# Designing a minibinder against tubulin-specific chaperone A, edit by edit

The target is tubulin-specific chaperone A from Trichonephila, and the binder is a 63-residue minibinder.

Target: MNQLIMTSKSPRRTPTPPPLPPCEQLQLNKAELSKMVTFRKHKLACIQELQAMPDHHPEDPFYARAAAELQEIEETIQIAVSDMTLPPPL
Starting binder: DKKLREELIKVLEILSKIIKSNPELASQFEPIINYFEKRLPKLSSKQIKRIIKLFEKIVKDLN

This is the structural model for those sequences.
């Protein structure tokens, strides 16, 4: 009954339409979407300044985590854009 | 240069206050701010000037 098995690492196979999408923050109006894009740009700029330091340690797990966060923000932006451009009514 | 470092610290404090007032921003920027704070003693004057400009733009956009 509950989807408890999916809490492990097995990916969900069945498409389940959520009644309250957890991405309601992702369905921002265009002004909020623009702030997310600017936010990602600023985060990237901060990371680039850290990488420009002479004692920069590229193997620091901070950078791998920061890159993953930037990618996640990018994917969230793309989902929000898709929701705005194609709202199929049914 | 101690004046530049103090200016950077002031901008970081302003940014930190803005971020703390918005929990979504805090999760995304606080690790970065902490990393910069650890690196402050090692920054050159040229780097400090660039970082101050960057943080001022962030404060402006978030404010």
């Amino acid at each position: 009954m509950n989807q408890l098995i999916m809490t492990s690492k097995s990916p969900r196979r069945t498409p389940t339409p959520p009644p309250l999408p957890p991405c309601e923050q992702l369905q921002l109006n265009k002004a909020e979407l623009s702030k997310m894009v600017t936010f990602r740009k600023h985060k990237l700029a901060c990371i680039q300044e850290l990488q420009a330091m002479p004692d920069h340690h590229p193997e620091d797990p901070f950078y791998a985590r920061a890159a993953a966060e930037l990618q996640e923000i990018e994917e969230t932006i793309q989902i929000a854009v898709s929701d705005m451009t194609l709202p199929p009514p049914l | 240069d101690k004046k530049l470092r103090e200016e950077l610290i002031k901008v970081l404090e302003i940014l930190s206050k803005i971020i703390k007032s918005n929990p979504e921003l805090a999760s995304q920027f606080e690790p970065i701010i902490n990393y910069f704070e650890k690196r402050l003693p090692k920054l050159s004057s040229k780097q400090i000037k660039r970082i101050i400009k960057l943080f001022e733009k962030i404060v402006k956009d978030l404010n």

Every structure and every binding effect described here was computed, with a model judging the interface, and none was measured.

## Helix 3, over Ala45, Cys46 and His42

The first mutant carried two edits on the binder's helix 3, L54F/K57D. In the starting design, binder Leu54 packed against Ala45 and Cys46 of the target, while binder Lys57 lay against target His42.

L54F/K57D in the binder was predicted to strengthen binding to the target, and by a large margin, so both edits were carried forward. In the model, Phe54 kept Ala45 and Cys46 and also reached Glu49. Asp57 had only a marginal contact with His42. Further along, binder Glu24 picked up a salt bridge with target Lys35, while Gln28 lost its hydrogen bond to target Lys43, and Phe29 and Ile32 no longer packed on that lysine. A likely reason for the gain is the larger aromatic side chain at 54, perhaps helped by swapping a positive charge for a negative one near a lysine-rich surface. The two edits were never separated, so neither can claim the credit.

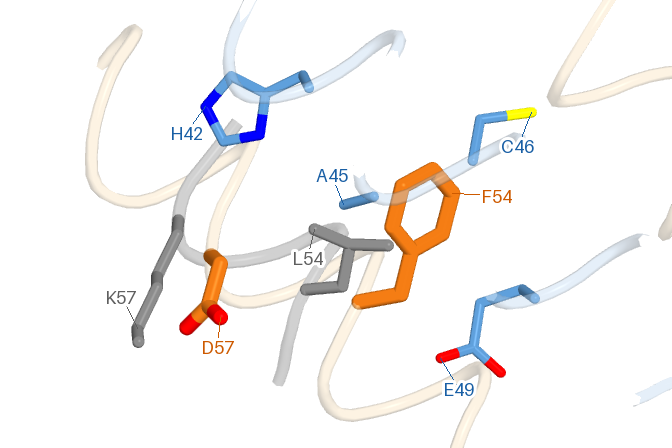
Close-up of L54F/K57D, with the old side chains in gray, the new ones in orange and target residues His42, Ala45, Cys46 and Glu49 in blue. In every panel, a dashed line is a polar contact in that particular model; only those that persist from model to model count as bonds in the text.

## Helix 2, from Glu24 to Glu37

The next mutant was E24K, at the start of the binder's helix 2. In the running best, Glu24 formed a salt bridge with target Lys35 and packed on Lys35 and Phe39, although it also sat near a like charge, target Glu32.

E24K appeared strongly detrimental to binding in the predictions, and the running best stayed as it was. Lys24 held no steady contact with the target, and binder Phe29 lost its packing on Phe39. A few contacts appeared elsewhere: Pro31 on Phe62, Phe36 on Glu49 and Arg39 on Met53. They evidently did not make up for the change. The probable cause is charge: a lysine facing Lys35 replaces attraction with repulsion.

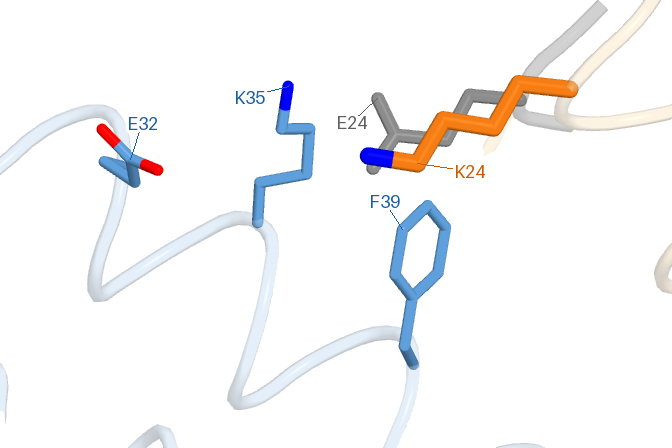
Close-up of E24K, with target residues Glu32, Lys35 and Phe39.

F29I/R50L came next, one edit on helix 2 and one on helix 3. Binder Phe29 packed on target Phe39 and His42. Binder Arg50 packed on target Glu49 and formed a salt bridge with it.

The predicted binding outcome for F29I/R50L, with the running best as the point of comparison, was a heavy loss. Neither edit was kept. The model could not place this mutant reliably on the target, so there are no new contacts to read. The pair gave up an aromatic ring beside Phe39 and a positive charge beside Glu49. Either could plausibly hurt, and the mutant does not say which mattered more.

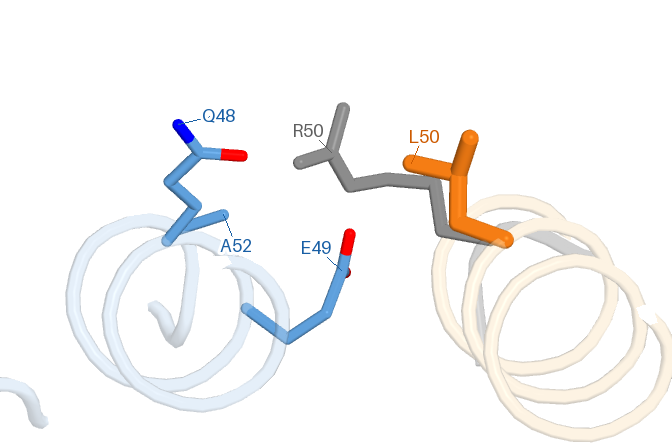
Close-up of R50L, laid onto the earlier design's pose, with target residues Gln48, Glu49 and Ala52.

Then came E37K/V59I. Glu37 is on helix 2 and Val59 on helix 3 of the binder, and neither had a steady contact with the target.

The affinity of the E37K/V59I variant for the target was estimated to be lower than that of the running best, a clear drop but not among the largest kind. The running best was kept. The new residues did not touch the target either. What moved was elsewhere: Glu24 no longer packed on Lys35, Gln28 lost Phe39, and Arg39 gained packing on Met53. The lost contacts fit a weaker interface, but they don't show how two residues that touch nothing caused it.

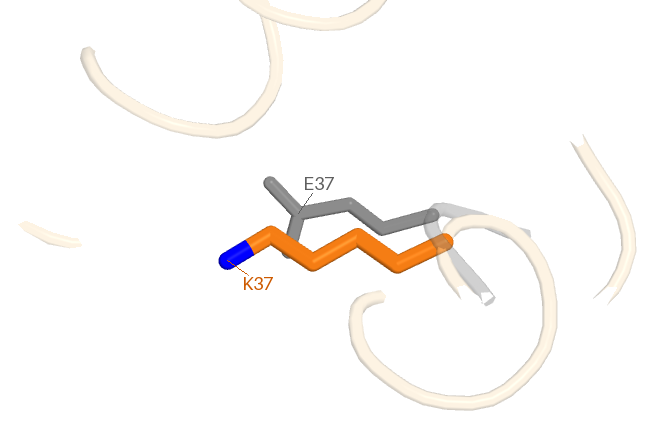
Close-up of E37K, with no target residue close enough to be drawn.

## The end of helix 3, by Lys41 and His42

D61M changed a residue near the binder's C-terminus. Asp61 formed a salt bridge with target Lys41, and it both hydrogen-bonded to and packed on target His42.

D61M in the binder was predicted to weaken binding to the target, and by a lot. The edit was dropped. No dependable pose came out of the model for Met61, so its contacts can't be described. The simplest inference is that methionine, being uncharged, cannot replace the salt bridge with Lys41.

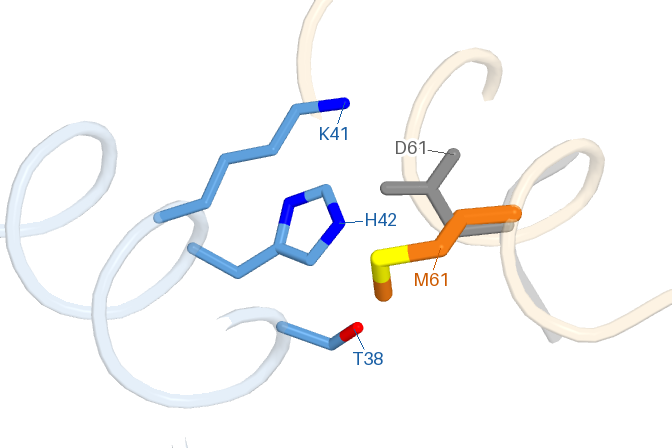
Close-up of D61M, laid onto the earlier design's pose, with target residues Thr38, Lys41 and His42.

## The middle of helix 2, by Leu50 and Phe62

Y35R was tried on its own. Binder Tyr35 packed on target Leu50 and Phe62, two nonpolar residues.

Y35R appeared severely detrimental to binding, according to the model, and the running best did not change. The predicted placement of the mutant was too uncertain to list contacts for Arg35. A charged, non-aromatic side chain is probably a poor substitute for a tyrosine that lies against leucine and phenylalanine.

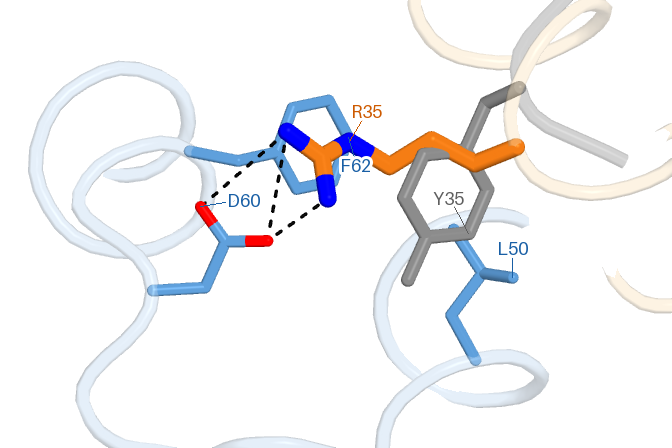
Close-up of Y35R, with target residues Leu50, Asp60 and Phe62.

One position along was F36E. Binder Phe36 made only light contact with target Glu49, Leu50 and Met53 in the running best.

The predicted binding outcome for F36E, with the running best as the point of comparison, was a large loss, and Phe36 stayed. Again the model gave no trustworthy pose. Light contact evidently did not make the position tolerant. Glutamate would put a negative charge near target Glu49 and beside nonpolar Leu50 and Met53, which likely explains the drop.

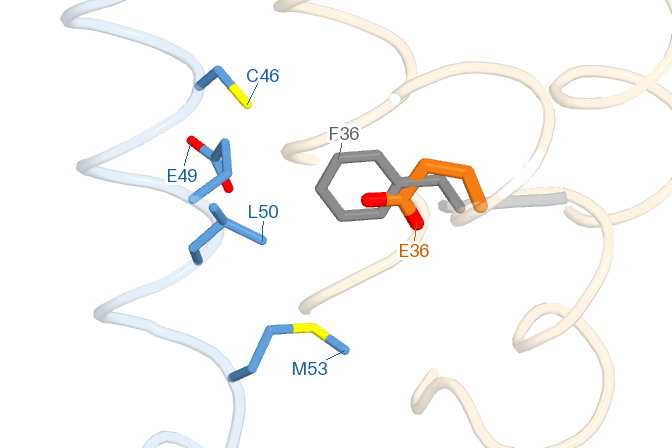
Close-up of F36E, laid onto the earlier design's pose, with target residues Cys46, Glu49, Leu50 and Met53.

I32A sat a turn earlier on the same helix. Binder Ile32 packed on target Cys46.

The affinity of the I32A variant for the target was estimated to be higher than that of the running best. It was a plain improvement, smaller than the one from L54F/K57D, and I32A joined the running best. Ala32 made only faint contact with Cys46 and Phe62, and Asp61 lost its packing on His42. On paper that is less contact, so the contacts do not explain the gain. A smaller side chain may ease the fit here, but that is a guess.

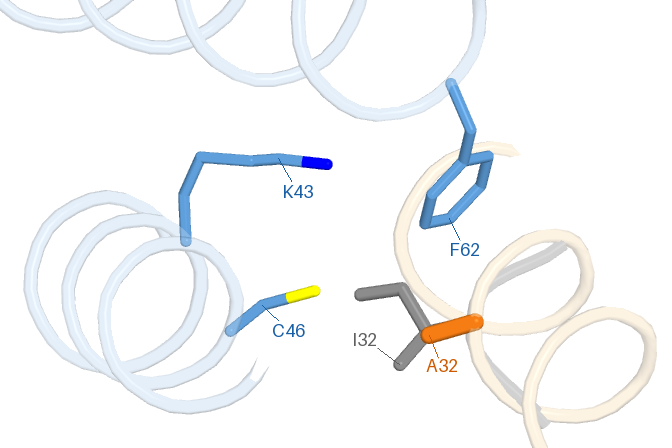
Close-up of I32A, with target residues Lys43, Cys46 and Phe62.

## Around the loop joining helices 2 and 3

K38A/K46T removed two lysines from the binder, one on helix 2 and one on helix 3. Neither had a steady contact with the target.

K38A/K46T in the binder was predicted to leave binding to the target about as it was, and the pair was not carried forward. Ala38 and Thr46 had no steady contacts either. With nothing gained or lost at the interface, a flat result is what one would expect.

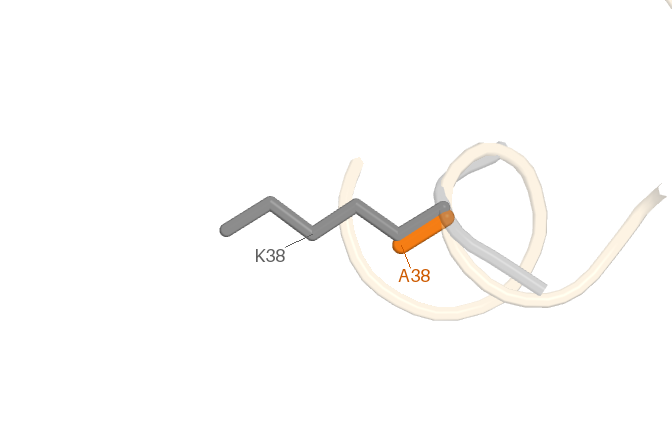
Close-up of K38A, with no target residue close enough to be drawn.

S45A followed, at the beginning of helix 3. Binder Ser45 did not touch the target.

S45A appeared inconsequential for binding in the predictions, and the running best was left alone. Ala45 of the binder (not to be confused with the target's Ala45) made no steady contact. The edit was small and away from the target, which probably accounts for the result.

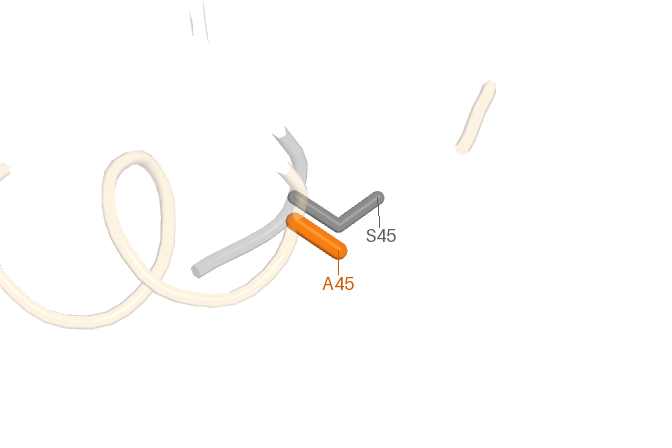
Close-up of S45A, with no target residue close enough to be drawn.

## Glu24 and Tyr35

E24V returned to the start of helix 2. Binder Glu24 still had its salt bridge with target Lys35, its packing on Lys35 and Phe39, and its like-charged neighbor Glu32.

The predicted binding outcome for E24V, with the running best as the point of comparison, was a large loss, so Glu24 remained. Val24 still packed on Phe39 but lost Lys35, while Asp61 regained packing on His42. Valine has no charge to offer Lys35. Together with E24K, this suggests that the negative charge matters here, and that packing on Phe39 alone is not enough.

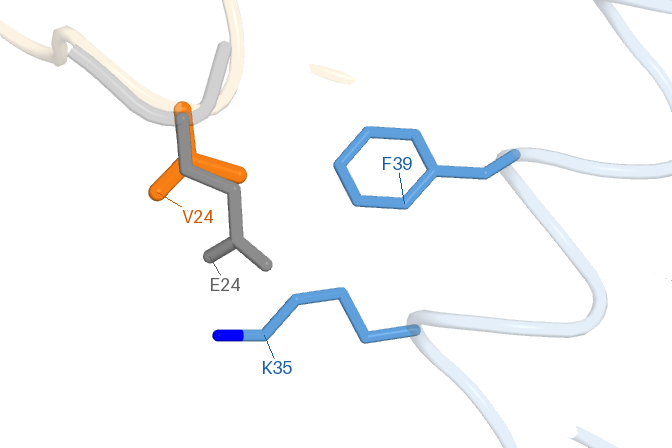
Close-up of E24V, with target residues Lys35 and Phe39.

Y35F/I58V paired two conservative-looking edits. Binder Tyr35 packed on target Leu50 and Phe62 and hydrogen-bonded to target Asp60. Binder Ile58, on helix 3, packed on target His42.

The affinity of the Y35F/I58V variant for the target was estimated to be far lower than that of the running best, and neither edit was adopted. The model did not settle on a reliable pose. Phenylalanine keeps the ring but lacks the hydroxyl, so losing the hydrogen bond to Asp60 is a reasonable suspect. The slightly smaller valine at 58 could have contributed too.

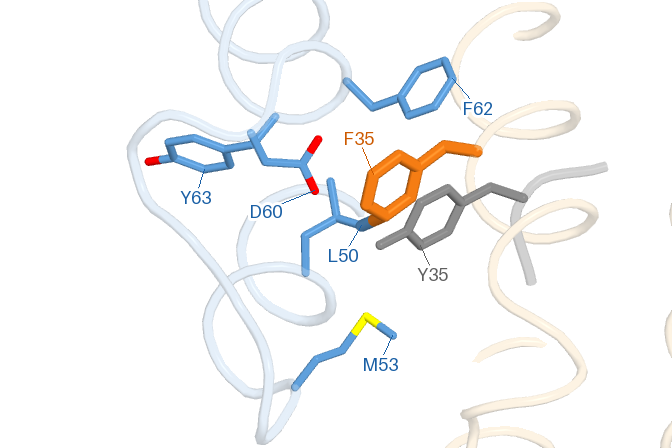
Close-up of Y35F, with target residues Leu50, Met53, Asp60, Phe62 and Tyr63.

## Helix 1 and the loop after it

I14E put a charge on the binder's helix 1, where Ile14 had no steady contact with the target.

I14E in the binder was predicted to leave binding to the target essentially unchanged, and it was not carried forward. Glu14 did not touch the target either. Even a switch from greasy to charged seems to matter little this far from the interface.

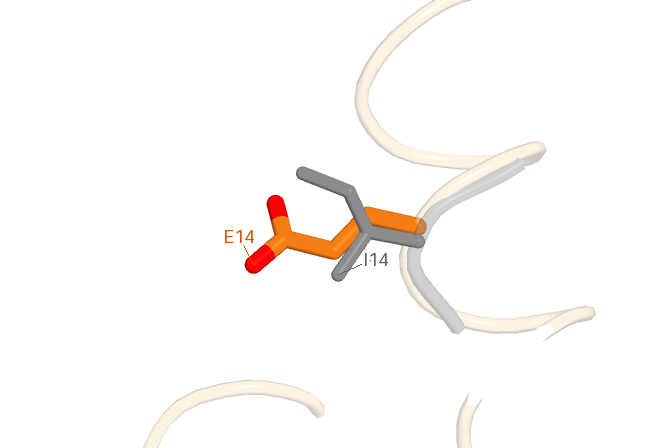
Close-up of I14E, with no target residue close enough to be drawn.

I14E/S21D repeated that edit and added one in the loop between helices 1 and 2. Neither Ile14 nor Ser21 of the binder contacted the target.

I14E/S21D appeared inconsequential for binding, as far as the model could tell, and the running best stood. Glu14 and Asp21 made no steady contacts. Asp61 lost its packing on target Thr38, with no visible effect on the outcome. Distance from the target is again the likely reason.

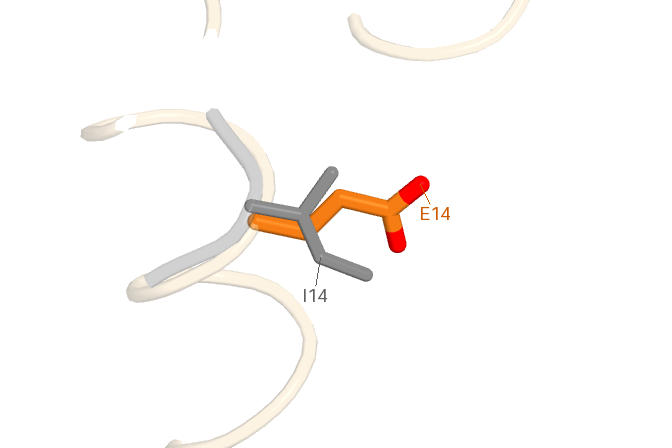
Close-up of I14E in the I14E/S21D mutant, with no target residue close enough to be drawn.

## Helix 2 and the start of helix 3

Y35W/Q47M changed Tyr35 once more, along with Gln47 on helix 3. Tyr35 had the same packing on target Leu50 and Phe62 and the hydrogen bond to Asp60. Binder Gln47 packed on target Pro54.

The predicted binding outcome for Y35W/Q47M, with the running best as the point of comparison, was a steep loss, and both edits were discarded. No pose was predicted with any confidence. Tryptophan is aromatic but bulkier than tyrosine and has no hydroxyl, so it may suit this spot poorly. Q47M could share the blame.

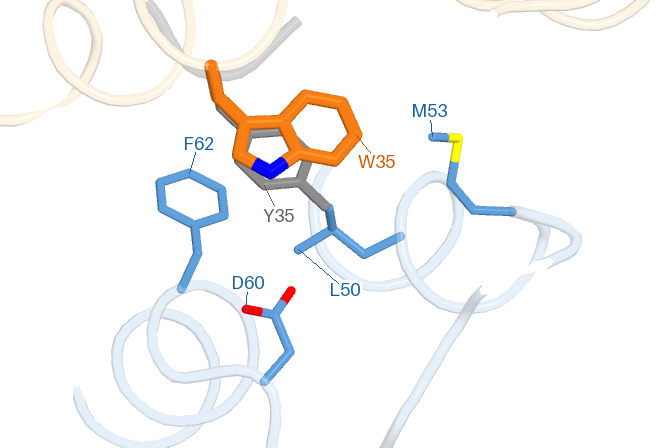
Close-up of Y35W, laid onto the earlier design's pose, with target residues Leu50, Met53, Asp60 and Phe62.

L40I swapped one nonpolar residue for another of the same size on helix 2. Binder Leu40 had no steady contact with the target.

The affinity of the L40I variant for the target was estimated to be close to that of the running best, and Leu40 was retained. Ile40 made no steady contact either, which fits such a mild edit away from the interface.

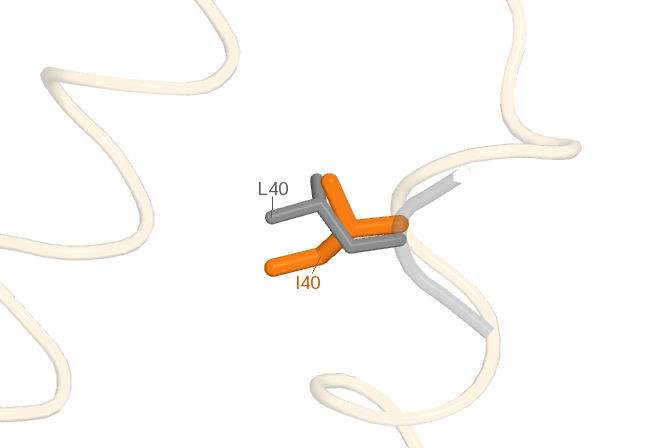
Close-up of L40I, with no target residue close enough to be drawn.

The overall best was therefore the starting design plus L54F/K57D and I32A, predicted to bind far better than the start.

Final binder: DKKLREELIKVLEILSKIIKSNPELASQFEPAINYFEKRLPKLSSKQIKRIIKFFEDIVKDLN

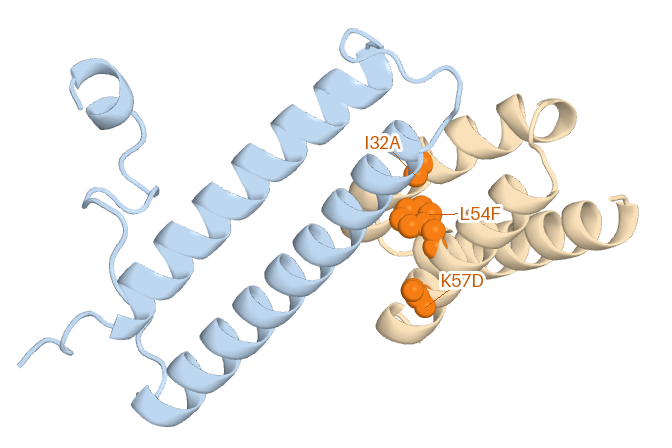
The whole final complex, with the target in pale blue, the binder in pale orange and the side chains that differ from the start as orange spheres.

## What this target wants from a binder

The predictions favor matching the target's charges. Near Lys35 they favor an acid at binder position 24, since both lysine and valine did much worse there. Near Lys41 and His42 they favor aspartate at 61 over methionine. Arg50 pairs with target Glu49 and looks worth keeping, although it was only tested together with Phe29.

Along the middle of helix 2 they favor aromatic side chains. Tyr35 seems to need both its ring, against Leu50 and Phe62, and its hydroxyl, near Asp60. Arginine failed there alone, while phenylalanine and tryptophan failed only in company with other edits. Phe36 should stay nonpolar rather than become acidic. Phe29, beside Phe39 and His42, is probably best left aromatic, with the same doubt as Arg50.

On helix 3, Phe54 over Ala45, Cys46 and Glu49 is favored in combination with Asp57. At position 32, small alanine beat isoleucine, a reminder that more contact is not always better.

Avoid a positive charge at 24 or 35 and a negative one at 36. Edits at 14, 38, 40, 45 and 46, and at 21 alongside 14, changed little, so those positions look free for other purposes. Lack of contact is no guarantee, though: E37K/V59I touched nothing and was still predicted to cost affinity.